Researcher: The target is TsaE, a tRNA threonylcarbamoyladenosine biosynthesis protein from Alphaproteobacteria. The site mixes nonpolar and charged side chains across strands and loops, so a binder must cover greasy surface without stranding charges away from water.

The target sequence is: MNISHVQLENENDTVRFAKIVGQLAQAGDFIALYGDLGAGKTTFARGLIQDLLGPPTEVPSPTFTLLQTYDAPNFQIYHFDLYRLKSPDEVWELGWEEIGVGVTLCEWPENAGEYLPAKRLEIHLEQDAAGRMAVLRAIGYEGAQNPWKERLIAIKHHFI

The starting 66-residue minibinder is: SPEIARERKNYGGMYKDVGKYPGLTEEDKKELRAIIREMENAKNSAEIFAILKKFLAFYDRADARQ

Modelled complex:
Amino acid sequence: MNISHVQLENENDTVRFAKIVGQLAQAGDFIALYGDLGAGKTTFARGLIQDLLGPPTEVPSPTFTLLQTYDAPNFQIYHFDLYRLKSPDEVWELGWEEIGVGVTLCEWPENAGEYLPAKRLEIHLEQDAAGRMAVLRAIGYEGAQNPWKERLIAIKHHFI
Amino acid sequence: SPEIARERKNYGGMYKDVGKYPGLTEEDKKELRAIIREMENAKNSAEIFAILKKFLAFYDRADARQ
């Protein structure tokens, strides 16, 4: 299973979904967050980070700073927002070489161009007037070594 | 619009992955091609969302038969 999906009825569902994903995150994970402005990408990232670090943790949006980092108990979290990135090459000025070390949450990953990691989890946050959903895709994991196969099943089961 | 083009690009990989499932019937393949055509012709975000829900329902049925 490389694809999973969940229905998100409200913002609290996005936060709950993020907490479940964060509880299963492992060092080396790259999580690419797709969706239009207002789709819930920052809400997802904040929910995940606050759950792992504790509720009083401030998680400012990195839209202008492009990167914020957090020391979670078992790994660092790198929260990128590439919306304002001027060219893909600028990722290297942000410490992009560190993305294989901890857990990376990347908003607007399409702006990384060719530097987007070949192995990643994609989360597509989709919405319209009637509702919202998340579509999860594990990318670039071929053969028996897909670390997301069982985790995608677990995410769906825990969320329901 | 740019958002429509991006959504189409994002989901092409999903359709390719599902299209490789060894248990797809000829009816499944017809249904998948029809869904892909609908996405190619989508005009707005509401149509994209509805077509995506149709695809995910198809995926769940096809995956259950694997």

Modeller: All structures and outcomes here are computational predictions, and none has been checked by experiment.

Researcher: What does M14R+F49H+D60T do to the binder?

Modeller: It is predicted to impair binding. Originally, M14 in helix 1 rests against target I3 and R137, while in helix 3 F49 covers the target's E126 to M133 stretch and D60 hydrogen-bonds to its H5. The candidate docks differently, with R14 near target Q23 and F75, H49 on I153 and A154, and T60 at H158. No single substitution can be blamed, and the start remains the working design.

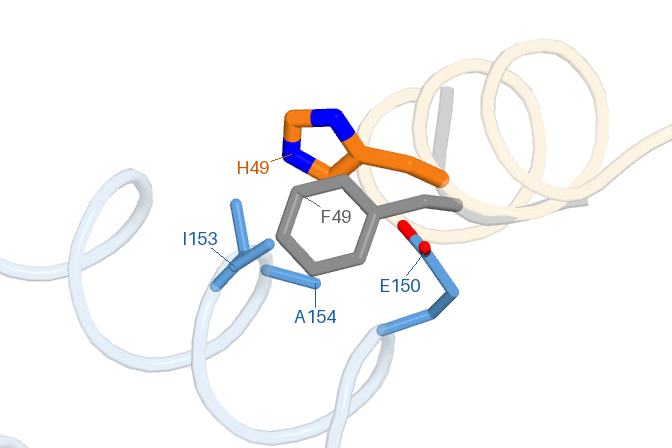
F49H beside target E150, I153 and A154, with the old binder overlaid on the new pose, the old side chain gray, the new orange and target residues blue. In every panel, a dashed line is a polar contact in that particular model; some don't hold up in repeat predictions, and the text doesn't count them.

Researcher: And E7S+D17E+Y59R?

Modeller: Predicted binding is weaker. The candidate removes binder E7's repulsion with target E126, but also alters D17, which pairs with target R137, and Y59, which leans on target I3. It has no reliable placement, so its new contacts are unknown.

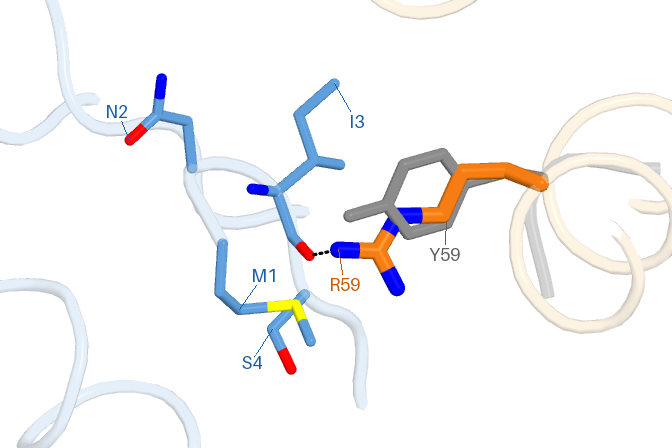
Y59R with target M1, N2, I3 and S4.

Researcher: What about M14E alone?

Modeller: That is computed to be strongly unfavorable. Methionine's contacts with target I3 and R137 give way to an uncertain docking. Burying a carboxylate beside isoleucine probably costs more than the nearby arginine can repay.

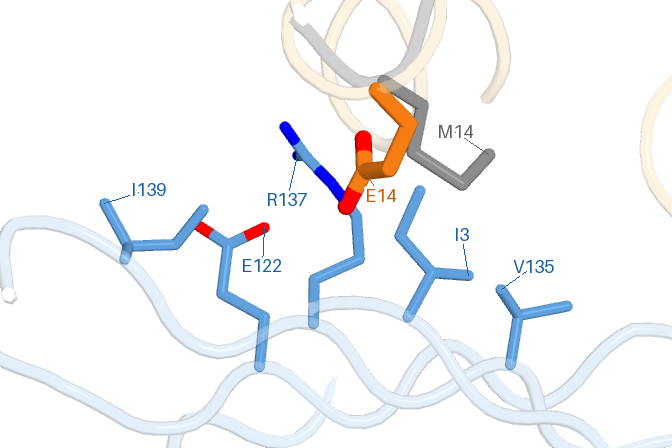
M14E overlaid on the earlier pose, with target I3, E122, V135 and R137.

Researcher: And M14L?

Modeller: Predicted binding is essentially unchanged, and methionine stays. Leucine keeps the contact with target I3 while losing R137, which suggests that nonpolar cover for I3 is this position's main job.

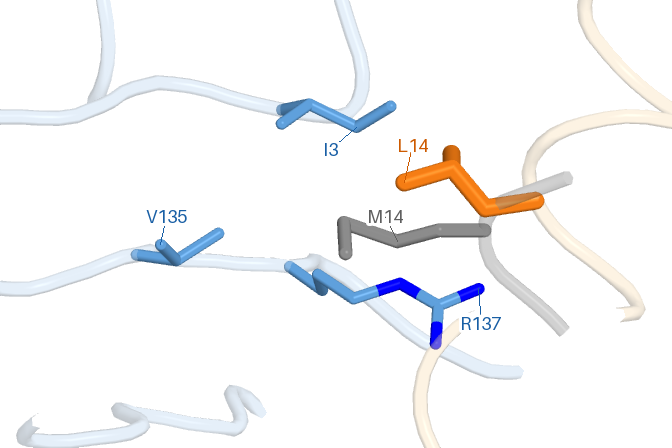
M14L with target I3, V135 and R137.

Researcher: How does Y11D+D17A+F49L fare?

Modeller: It is predicted to impair binding severely. In the working design, Y11 lies against target H124 and hydrogen-bonds to E126. Aspartate could repel that glutamate, alanine cannot keep the salt bridge to target R137, and leucine offers less surface than F49. Any of these may contribute, and no dependable complex emerges.

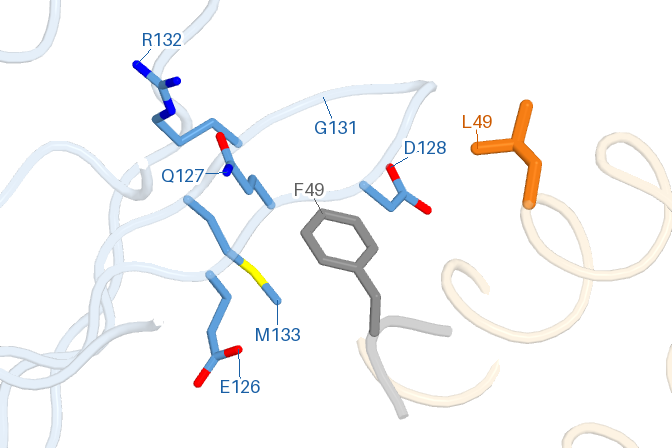
F49L overlaid on the earlier pose, with target E126, D128 and M133.

Researcher: What follows from N10I+K16R+K53M?

Modeller: Predicted binding is stronger, and this becomes the working design. In helix 1, N10 touches target H124 whereas I10 meets Y34, and position 16 has no lasting contact either way. In helix 3, M53 lies on target M133 as lysine does, without the charge. Binder Y21, L52 and F55 also gain contacts with target N2, V135 and I3, respectively. Better nonpolar matching is plausible, but the credit belongs to the set.

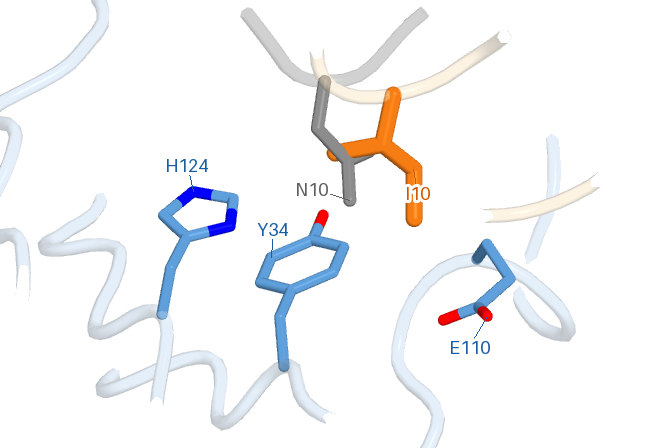
N10I with target Y34, E110 and H124.

Researcher: From there, what does M53V do?

Modeller: Predicted binding is much weaker. Methionine reaches target M133, while the valine candidate cannot be placed with confidence. Since lysine also makes that contact, the position seems to suit a long, flexible chain. Valine is short, and its branching is less suited to a helix.

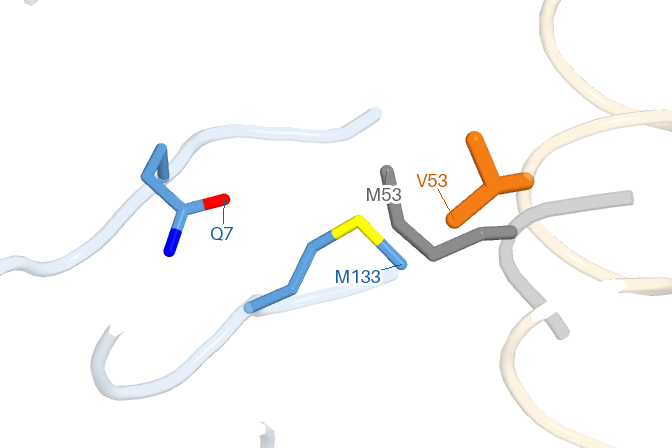
M53V with target Q7 and M133.

Researcher: And F55W, in the same helix?

Modeller: It is computed to be highly unfavorable. Phenylalanine sits against target I3, and with tryptophan the docking becomes unclear. The larger ring may not fit the available space.

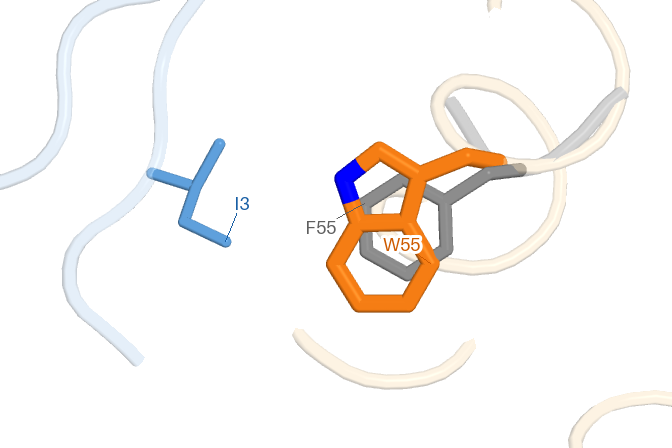
F55W overlaid on the earlier pose, with target I3.

Researcher: What about R6I in helix 1?

Modeller: This substitution is predicted to impair binding. In the working design, R6 lies along target W108 and forms a salt bridge with E110. Isoleucine makes no persistent contact, presumably because it lacks both the reach and the charge.

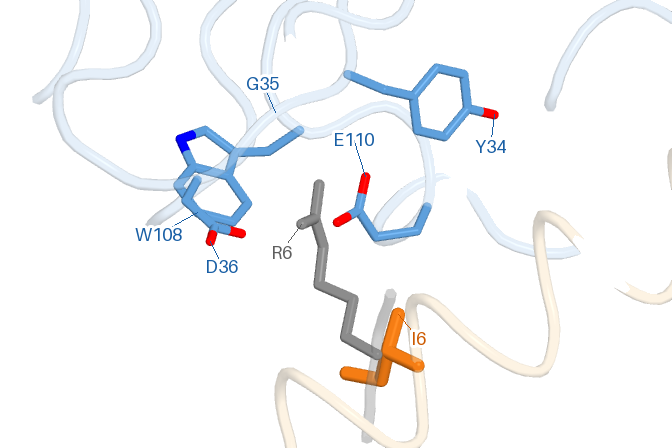
R6I with target D36, W108 and E110.

Researcher: And its neighbor, E7R?

Modeller: Predicted binding is much stronger, and R7 joins the working design. Glutamate sits close to target D36 and E126, acid against acid, whereas arginine forms salt bridges with both. Turning repulsion into attraction is the likely reason for the gain. Binder D17 also settles against target R137, and F49 reaches target A130.

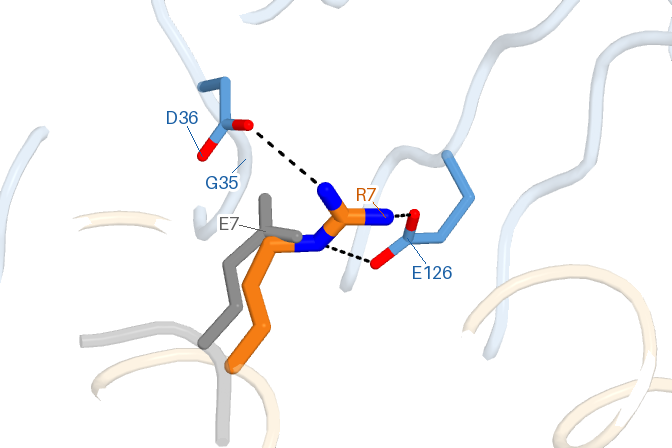
E7R with target G35, D36 and E126.

Researcher: How does E3F+F49Y+L56E compare?

Modeller: It is computed to be very unfavorable. Binder E3 sits by the like-charged target D36, F49 covers the target loop around G131, and L56 touches target H5, M133 and V135. The candidate has no trustworthy pose. An acid on that largely nonpolar patch is a reasonable suspect, though its effect is not isolated.

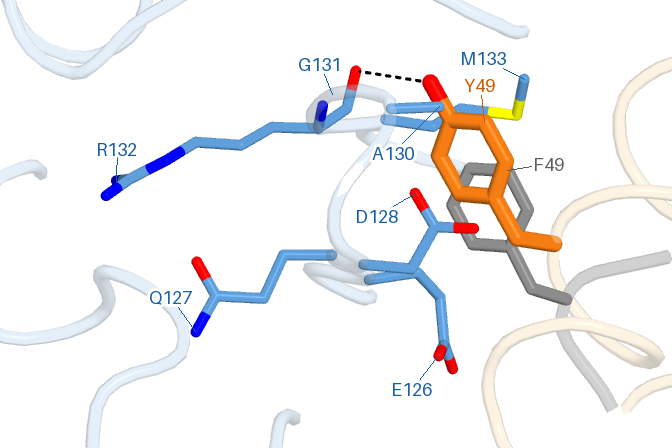
F49Y with target E126, D128, A130, G131 and M133.

Researcher: What does Y21S do, in the loop after helix 1?

Modeller: Predicted binding stays about level, and tyrosine is retained. Serine loses the hydrogen bond to target N2, and binder D17 no longer presses against target R137. That hydrogen bond appears dispensable, perhaps because water can replace it.

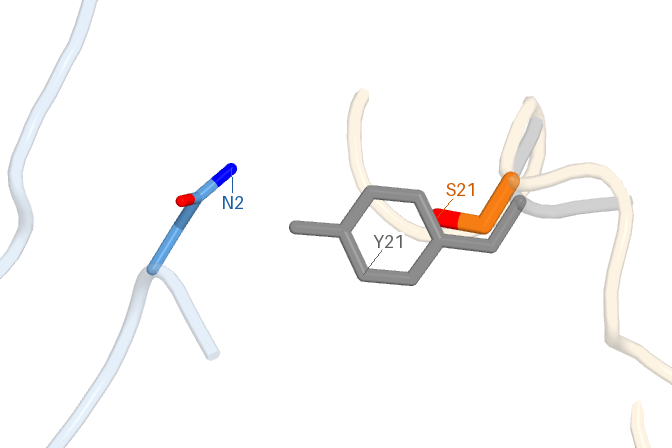
Y21S with target N2.

Researcher: And R7Y+F49W+F55Y?

Modeller: The combination is predicted to impair binding greatly. It removes the charge that pairs with target D36 and E126, enlarges the ring beside target M133, and adds a hydroxyl to the ring on target I3. No clear binding arrangement results, so these effects cannot be separated.

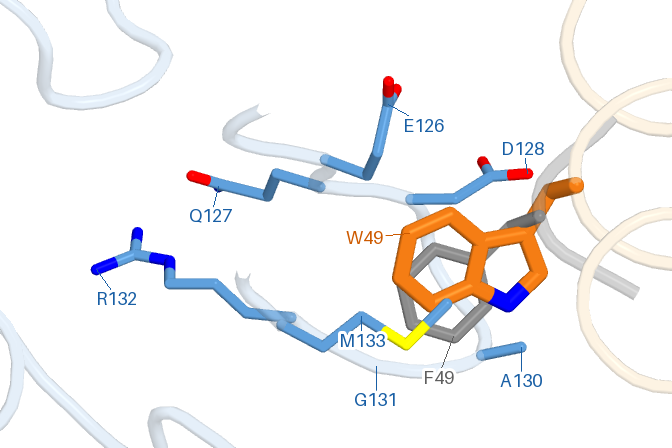
F49W with target E126, D128, G131 and M133.

Researcher: What happens with Y59E?

Modeller: Predicted binding is far weaker. Tyrosine covers target I3 and hydrogen-bonds to the backbone of N2 and I3. Glutamate instead pairs with target K156, and binder F55 also loses I3. Helix 1 gains some contacts, but these and the new salt bridge apparently cannot replace the aromatic hold on the target's N-terminus.

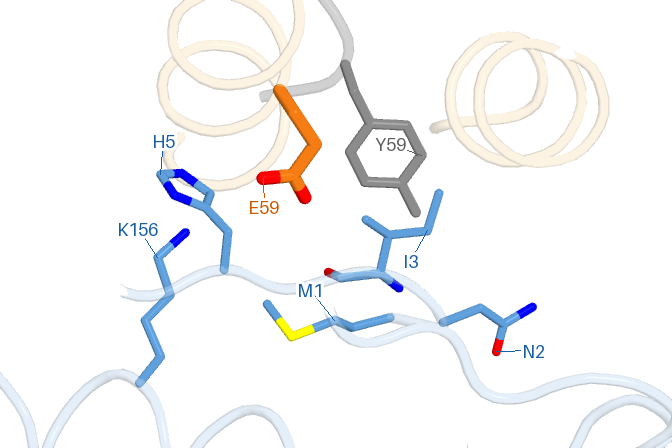
Y59E with target N2, I3 and K156.

Researcher: What about Y15M in helix 1?

Modeller: It is computed to be favorable and is carried forward. Neither residue touches the target consistently, so direct contacts do not explain this. Binder R6 gains a salt bridge with target D36 and M14 reaches target V135, possibly through a small adjustment of the helix.

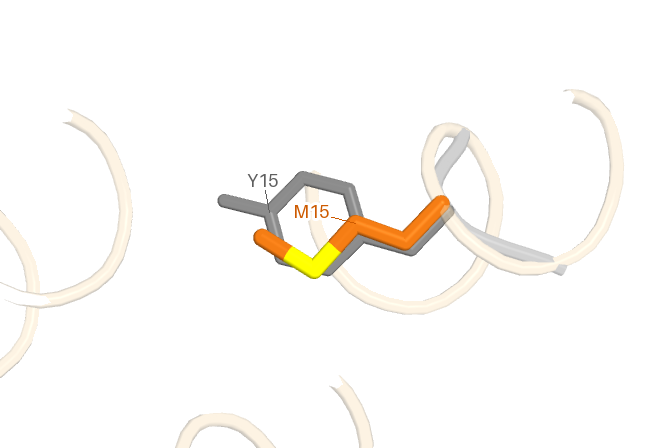
Y15M, with no target residue close enough to draw.

Researcher: And R7M?

Modeller: Predicted binding weakens, so arginine stays. The salt bridges to target D36 and E126 give way to a glancing touch on E126. Binder R6 also loses its bridge to target D36, I10 leaves Y34 and M14 leaves H124, although D60 gains a bridge to target K156. Length without positive charge seems insufficient here.

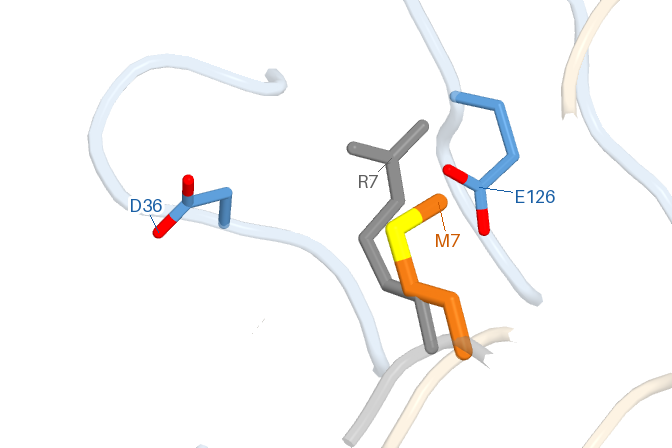
R7M with target D36 and E126.

Researcher: Which design is best overall?

Modeller: The one carrying E7R+N10I+Y15M+K16R+K53M. Its interface is confidently modelled, and its predicted binding is much stronger than the start's.

Its sequence is: SPEIARRRKIYGGMMRDVGKYPGLTEEDKKELRAIIREMENAKNSAEIFAILMKFLAFYDRADARQ

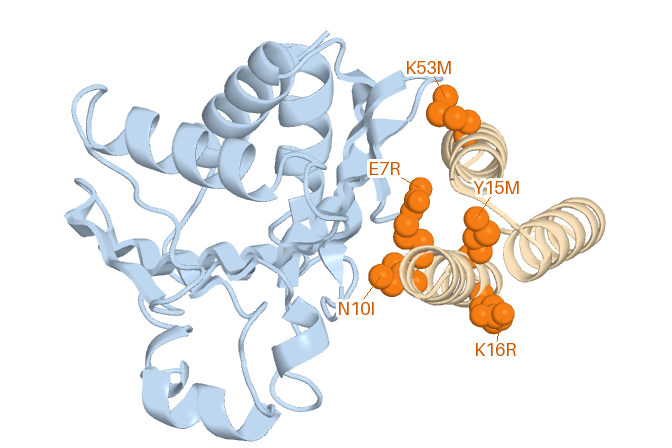
The final complex, with the target pale blue, the binder pale orange and side chains that differ from the start as orange spheres.

Researcher: What does this target want from a binder?

Modeller: The predictions favor arginines at binder positions 6 and 7, facing the target's acidic D36, E110 and E126. Over the target's I3, they favor methionine or leucine at 14, phenylalanine at 55 and tyrosine at 59, and beside its M133, a long side chain such as methionine at 53. Methionine at 15 seems to help indirectly, while position 21 tolerates serine.

Binder I10, Y11, D17, F49 and L56 also carry the modelled interface, but they change only in combinations, so their individual needs are less certain. The predictions argue against acids at 7, 14 or 59, nonpolar replacements for R6 or R7, valine at 53 and tryptophan at 55.